# Designing a minibinder against a RimJ/RimL family N-acetyltransferase

The target is a RimJ/RimL family N-acetyltransferase from Actinomycetes, a member of an enzyme family that transfers acetyl groups to amines.

Target sequence: MMLETPRLLLPPLTREHTADLVTLYSDPDVARYVGGARLTPATIPRQAEVLADEWDERGCGQSAVVERSTGAFLGRVGLHYWPAWDEVELGYVLAAHAQGRGLAAEASGAWIDWARTHLGRKSLVAVIQPANAASVGLALKLGFALDRADVTESGDAVEVYRLPLG

The binding site spans a helix running through target Arg46, Val50 and Glu57, strands carrying His80, Trp82 and Glu89, and loops around Gly35 and Ser154. The binder is a 73-residue miniprotein that faces this site mainly with its second helix.

Starting design: SEEYFDFESADELLDFVMEEMPDIDFDELPDHLRRKLKDYVRNLFWQYLRFGGDGVISEDKLEAFVRILRRQL

Backbone model:
Amino acid sequence: MMLETPRLLLPPLTREHTADLVTLYSDPDVARYVGGARLTPATIPRQAEVLADEWDERGCGQSAVVERSTGAFLGRVGLHYWPAWDEVELGYVLAAHAQGRGLAAEASGAWIDWARTHLGRKSLVAVIQPANAASVGLALKLGFALDRADVTESGDAVEVYRLPLG
Amino acid sequence: SEEYFDFESADELLDFVMEEMPDIDFDELPDHLRRKLKDYVRNLFWQYLRFGGDGVISEDKLEAFVRILRRQL
Repeated sequence: MMLETPRLLLPPLTREHTADLVTLYSDPDVARYVGGARLTPATIPRQAEVLADEWDERGCGQSAVVERSTGAFLGRVGLHYWPAWDEVELGYVLAAHAQGRGLAAEASGAWIDWARTHLGRKSLVAVIQPANAASVGLALKLGFALDRADVTESGDAVEVYRLPLG
Repeated sequence: SEEYFDFESADELLDFVMEEMPDIDFDELPDHLRRKLKDYVRNLFWQYLRFGGDGVISEDKLEAFVRILRRQL
């Protein structure tokens, strides 16, 4: 399954995108709130594997964000399941050169539209570290609203934003 | 905790967790419980990769996680 938008192709993110993820995360401003110093050539393949395995098991997950006009890999956008909360998260990470062009909102909008018709859930969440102002701003632009403060099982403080699906 | 664990994959973490629950046979679990267990383990592994941790999990946190999983089974 591959979602498409006017400017983007959103194929499943697979282990074949590991090199693209290494390039993406080489920018510390991109990596800061999605792993930071943890995102190394040794750990990025582990992330690619986790995301691909989720897609294989659930039939949805994180997409590669591919620009139609150039074929360039721009980042990842898509869904992730949180079993302890029984909630589905929308997550987004774009390369710096792809930001400021409305592309994260375009890709996120495609996944939100898909979720409204296929997910069978009442809402999506965005799980965001409080200091990540850019991600908060996009969540608000997409129609998410602050739902609660929480702490992950890994012990990290987050804010959970919620978007009703219907 | 004084001991830390570095897992190279979610499957490796799952193997470790199952060794901590020897009374439970993973292969004999109903499919929905096996999937649920896999979901929990994959999500914990993802959290450690994503939220600034170094991918190592303390013994105390692993023990707490095992207790959470037991309540789900």

All structures and binding changes described here are predictions from a computational model, not experimental observations. Each round makes changes to the binder and compares the result with the baseline, the best design up to that point.

## Round 1: W46I, L49E and K61S

With W46I, L49E and K61S, computed binding goes down sharply. Binder Trp46 lies against target Gln47, Leu51 and His80 and hydrogen bonds to the histidine. Isoleucine touches Val50 and His80 but cannot form that bond. Binder Leu49 rests on target Arg46 and Gln47, whereas glutamate only grazes its surroundings. Serine at 61 loses the lysine's hydrogen bond to the backbone of target Ser154. Any of these losses could contribute.

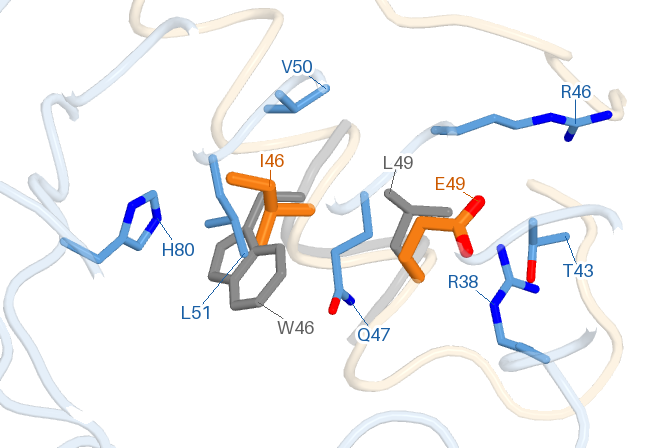
W46I and L49E near target Arg46, Gln47, Val50, Leu51 and His80, with old side chains in gray, new ones in orange and target residues in blue. Throughout, dashed lines are the polar contacts of just the one model drawn; the description keeps to bonds found in a majority of the models.

## Round 2: R42H

R42H is disfavored by the calculation. Binder Arg42 runs along target Val50 and Glu54 and forms a salt bridge with Glu57. Histidine, shorter and mostly uncharged, just brushes Val50 and Asp53. This acidic stretch of the target helix probably calls for a long, positive side chain.

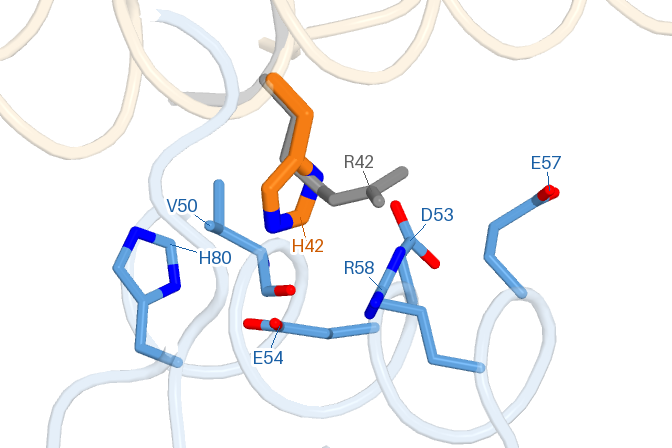
R42H beside target Val50, Asp53, Glu54 and Glu57.

## Round 3: S9V, Y48F and F51I

The combination of S9V, Y48F and F51I underperforms badly in silico. The model cannot place this variant with confidence, so only the old contacts can guide us. Binder Ser9 hardly meets the target, and Tyr48 leans on target Ser154. Binder Phe51 has more to lose, nestling among target Trp82, Gln129, Thr152, Asp156 and Val158. Replacing its ring is a plausible cause, though this round cannot separate the changes.

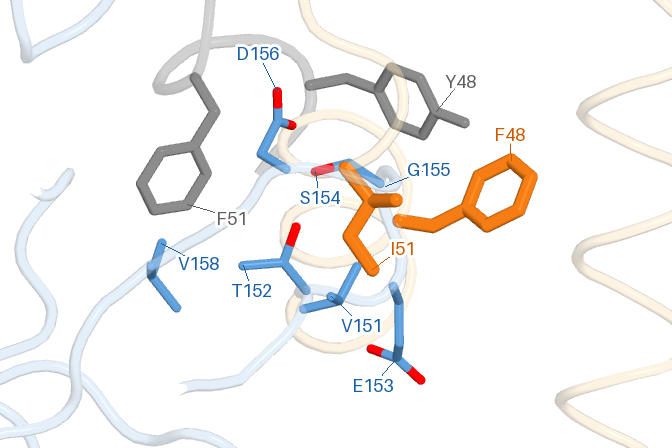
F51I and Y48F near target Thr152, Ser154, Asp156 and Val158, with the variant laid onto the earlier design's pose.

## Round 4: D39E, Y40F and F51T

Computed binding falls steeply with D39E, Y40F and F51T, and again no reliable pose emerges. In the baseline, binder Asp39 forms a salt bridge with target Arg58, and binder Tyr40 covers target Pro83 and Ala84. Their replacements keep the charge and the ring, respectively. The more drastic change chemically is at 51, where a small polar side chain replaces a large aromatic one.

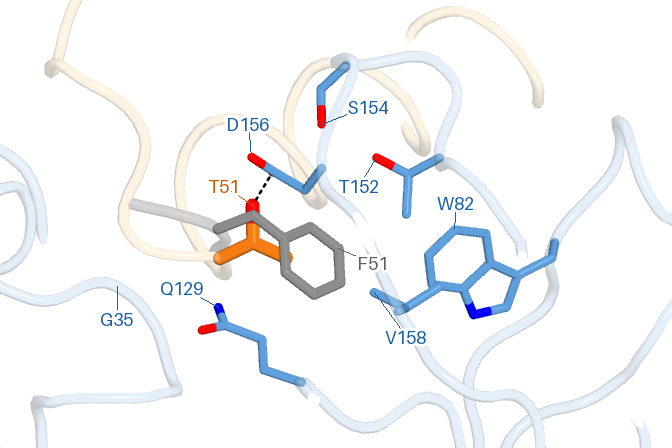
F51T among target Trp82, Gln129, Thr152, Asp156 and Val158.

## Round 5: F51V

On its own, F51V is strongly disfavored by the calculation, leaving no dependable model of the complex. Valine is hydrophobic, but it is probably too short to span the pocket between target Trp82 and Val158, and its branching near the backbone suits a helix poorly. Isoleucine and threonine share that branching and also lack the ring, so the same reasoning could account for rounds 3 and 4.

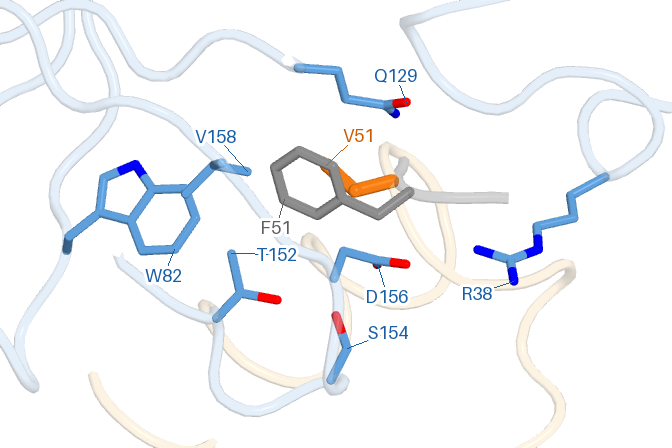
F51V with target Trp82, Gln129, Thr152, Asp156 and Val158.

## Round 6: E8I, N43E and L44I

Together, E8I, N43E and L44I send computed binding far down. The variant's placement is too uncertain to read contacts from. Binder Asn43 hydrogen bonds to target His80 and the backbone of Tyr81, Leu44 touches target Glu153, and Glu8 is peripheral. Glutamate may be too long for the space at 43, or isoleucine may strain the helix at 44.

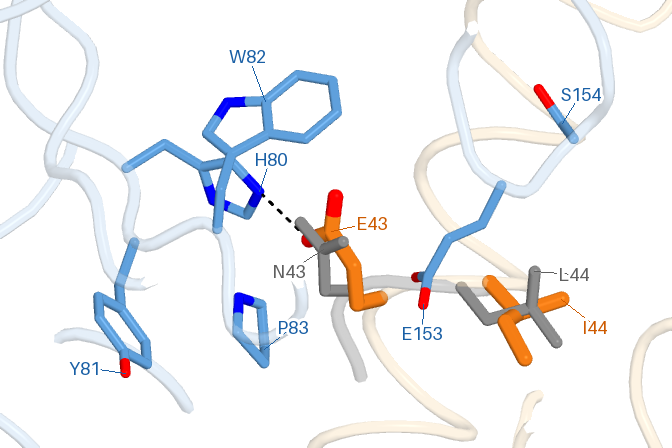
N43E and L44I near target His80, Tyr81, Trp82 and Glu153.

## Round 7: S9D, F45D and L49F

A variant carrying S9D, F45D and L49F underperforms in silico. Binder Phe45 lies over target Arg46 and Val50, and aspartate trades that packing for a salt bridge with Arg46. Meanwhile, binder Asp6 and Phe7 lose their own links to that arginine, so the new bridge may merely replace existing interactions. Phenylalanine at 49 contacts target Leu39 and Gln47 and makes a backbone hydrogen bond with Gly35, while Asp9 finds no lasting partner. New contacts do not guarantee a net gain.

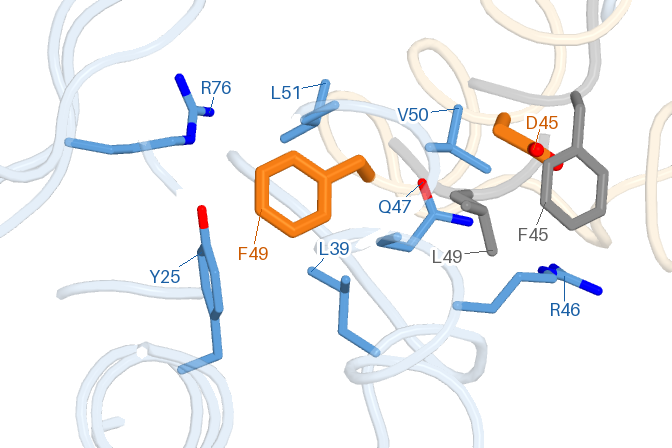
L49F and F45D near target Leu39, Arg46, Gln47 and Val50.

## Round 8: Q47Y

The calculation heavily disfavors Q47Y and finds no convincing pose for it. Binder Gln47 sits against target Trp82 and hydrogen bonds to Glu153 and to the backbone of both Glu153 and Ser154. A bulky, rigid tyrosine probably cannot reproduce this close polar fit.

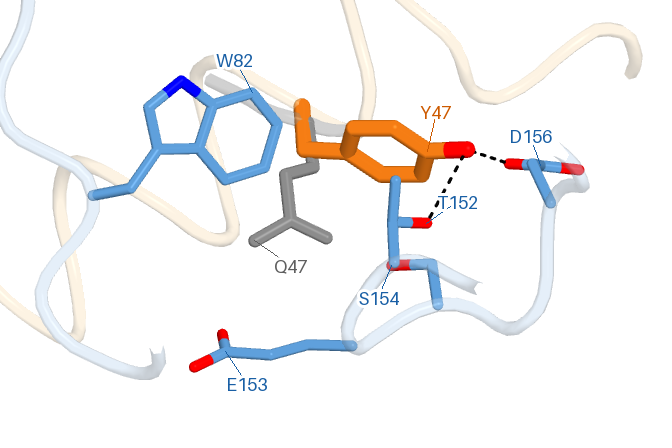
Q47Y beside target Trp82, Glu153 and Ser154.

## Round 9: E8I, F45L and Q47E

Computed binding goes down with E8I, F45L and Q47E. Glutamate at 47 has glutamine's shape and keeps the hydrogen bonds to the target loop's backbone, but it brings a negative charge next to target Glu153, which may be costly. Leucine at 45 keeps target Val50 and lets go of Arg46, to which binder Ile8 makes a backbone hydrogen bond. Binder Trp46 also loses its bond to target His80, and Tyr48 its contact with Ser154. No single cause is isolated.

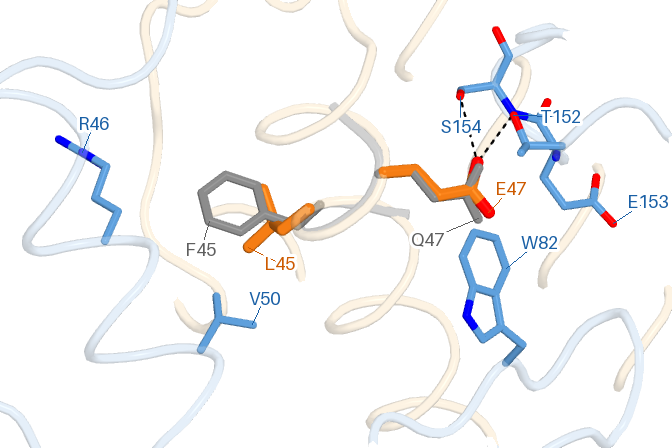
Q47E and F45L with target Arg46, Val50, Trp82, Glu153 and Ser154.

## Round 10: R70Y

R70Y underperforms the baseline in silico. Position 70 lies in the binder's third helix, and neither arginine nor tyrosine makes steady contact with the target there. The interface contacts do not explain this result.

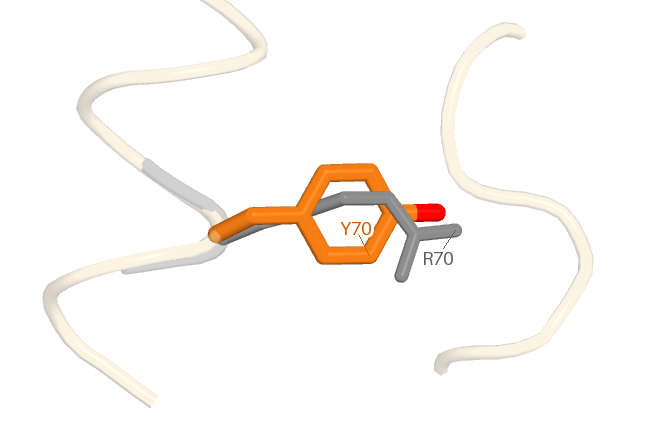
R70Y, with no target residue close enough to be drawn.

## Round 11: Y48F

Y48F leaves computed binding essentially unchanged, and the baseline keeps its tyrosine. Either ring rests on target Ser154, and the phenylalanine variant adds a backbone hydrogen bond to target Arg38. The hydroxyl appears dispensable, which makes this change an unlikely explanation for round 3.

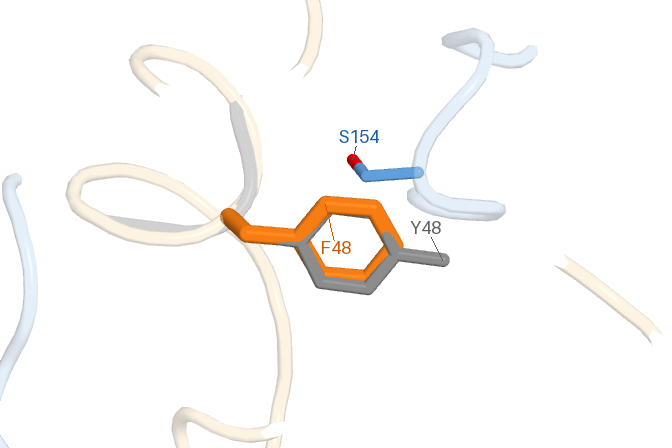
Y48F next to target Ser154.

## Round 12: R42Y

With R42Y comes a large drop in computed binding. Like histidine, tyrosine only skims target Val50 and Asp53, giving up the arginine's packing and its salt bridge to Glu57. Binder Asp39 also slips off target Tyr81, and new contacts from binder Leu44 and Gln47 do not compensate. Both rings tried at 42 point to a need for arginine's flexible reach and charge.

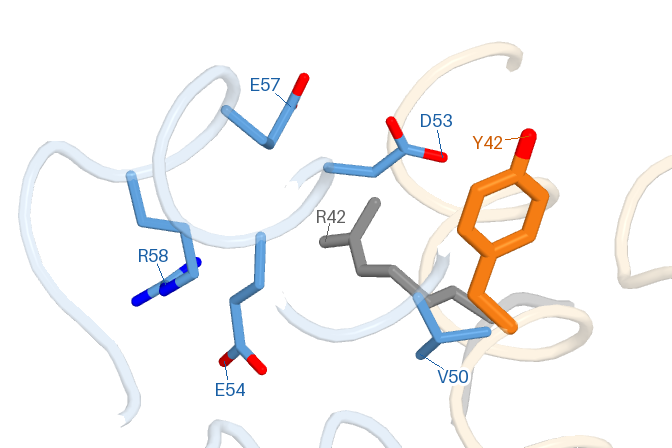
R42Y near target Val50, Asp53, Glu54 and Glu57.

## Round 13: Y40D, L49F and D54L

The set Y40D, L49F and D54L is strongly disfavored by the calculation, and its position on the target is unresolved. It removes the ring that covers target Pro83 and Ala84, enlarges the side chain facing target Arg46 and Gln47, and takes away a negative charge near target Arg38. Since L49F allowed a defined pose in round 7, it may not be the whole explanation.

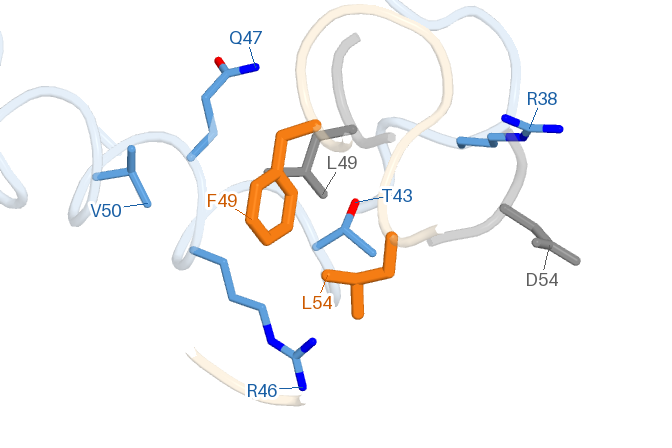
L49F and D54L near target Arg38, Thr43, Arg46 and Gln47.

## Round 14: N43D

N43D outperforms the baseline in silico and is carried forward. Aspartate keeps the hydrogen bond to target His80 and fits against His80 and Pro83, although it loses the bond to the Tyr81 backbone and sits near the like-charged Glu153. Elsewhere, binder Arg42 gains contact with target Asp53 and binder Gly53 bonds to target Thr43, while binder Trp46 gives up its hydrogen bond to His80.

A carboxylate may be a better partner for the histidine than an amide is. If so, length could matter too, since the longer glutamate was part of the poorly scoring variant in round 6.

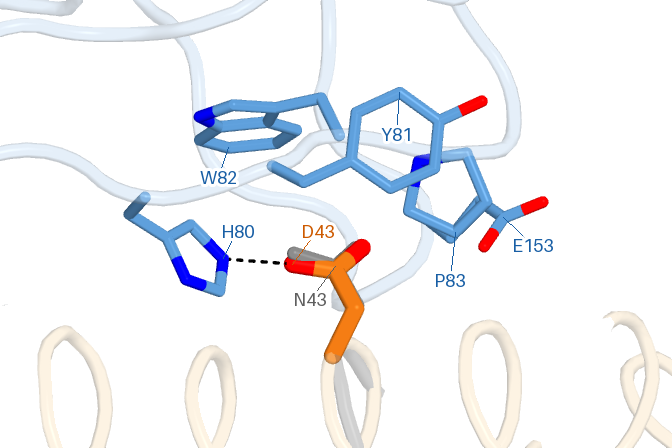
N43D with target His80, Tyr81, Pro83 and Glu153.

## Round 15: Y40H, F45L and G52H

Adding Y40H, F45L and G52H makes computed binding go up, and all of them join N43D in the baseline. Binder Gly52 offered only a backbone hydrogen bond to target Arg38. Histidine there hydrogen bonds to Arg38, Asp156 and the Ser154 backbone, while its own backbone pairs with those of Ala37 and Arg38. It thus links the target loops on either side.

The other changes trim contacts: binder His40 keeps target Pro83 but not Ala84, and Leu45 keeps Val50 but not Arg46, which binder Glu8 now touches. G52H is a plausible source of the gain, but it is not tested alone.

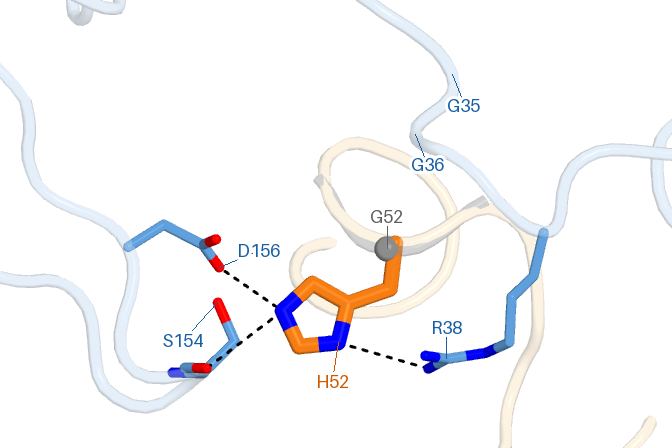
G52H among target Gly35, Arg38, Ser154 and Asp156.

## Round 16: F7Y, R50M and K61Y

Against this updated baseline, F7Y, R50M and K61Y underperform by a wide margin in silico. Binder Arg50 forms a salt bridge with target Glu89 and a hydrogen bond to the Val127 backbone. Methionine touches Val34 but can make neither interaction, and binder His52 and Gly53 lose backbone pairing with the nearby target loop. Tyr7 keeps the backbone bond to target Arg46, and Tyr61 gains contact with target Glu153. The missing arginine is the likeliest cause, though this remains an inference.

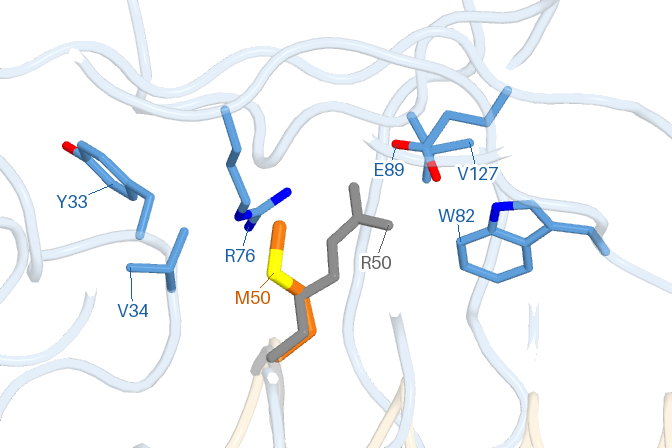
R50M near target Val34, Glu89 and Val127.

## The resulting design

The best design is the one from round 15, carrying Y40H, N43D, F45L and G52H. Its computed binding is far above that of the starting design, and its interface is predicted with confidence.

Final design: SEEYFDFESADELLDFVMEEMPDIDFDELPDHLRRKLKDHVRDLLWQYLRFHGDGVISEDKLEAFVRILRRQL

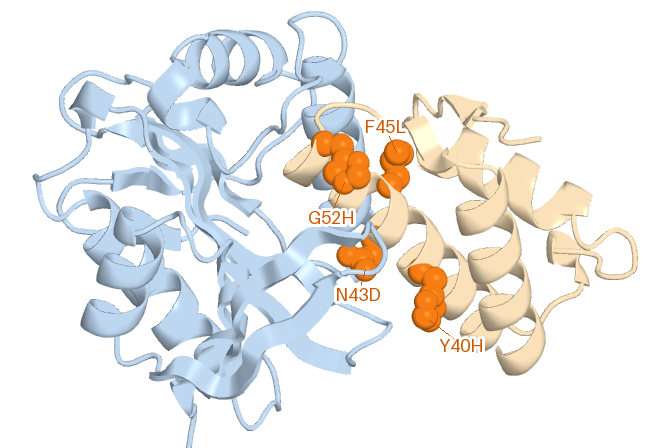
The final complex, with the target in pale blue, the binder in pale orange and the side chains that differ from the start as orange spheres.

## What this target wants from a binder

The predictions favor an interface carried by the binder's second helix. Single changes give the clearest evidence: a large aromatic at 51 for the pocket around target Thr152 and Val158, glutamine at 47 for the Glu153–Ser154 loop, arginine at 42 for the acidic helix, and aspartate at 43 for His80. Position 48 accepts tyrosine or phenylalanine.

Grouped changes suggest, less firmly, keeping arginine at 50 for target Glu89, tryptophan at 46 and leucine at 49 against the target helix, and histidine at 52 between the loops. Histidine at 40 and leucine at 45 are compatible with improved predicted binding.

The calculation argues against small or branched residues at 51, rings at 42, and tyrosine at 47. Even a position away from the interface, such as 70, should not be assumed free to change.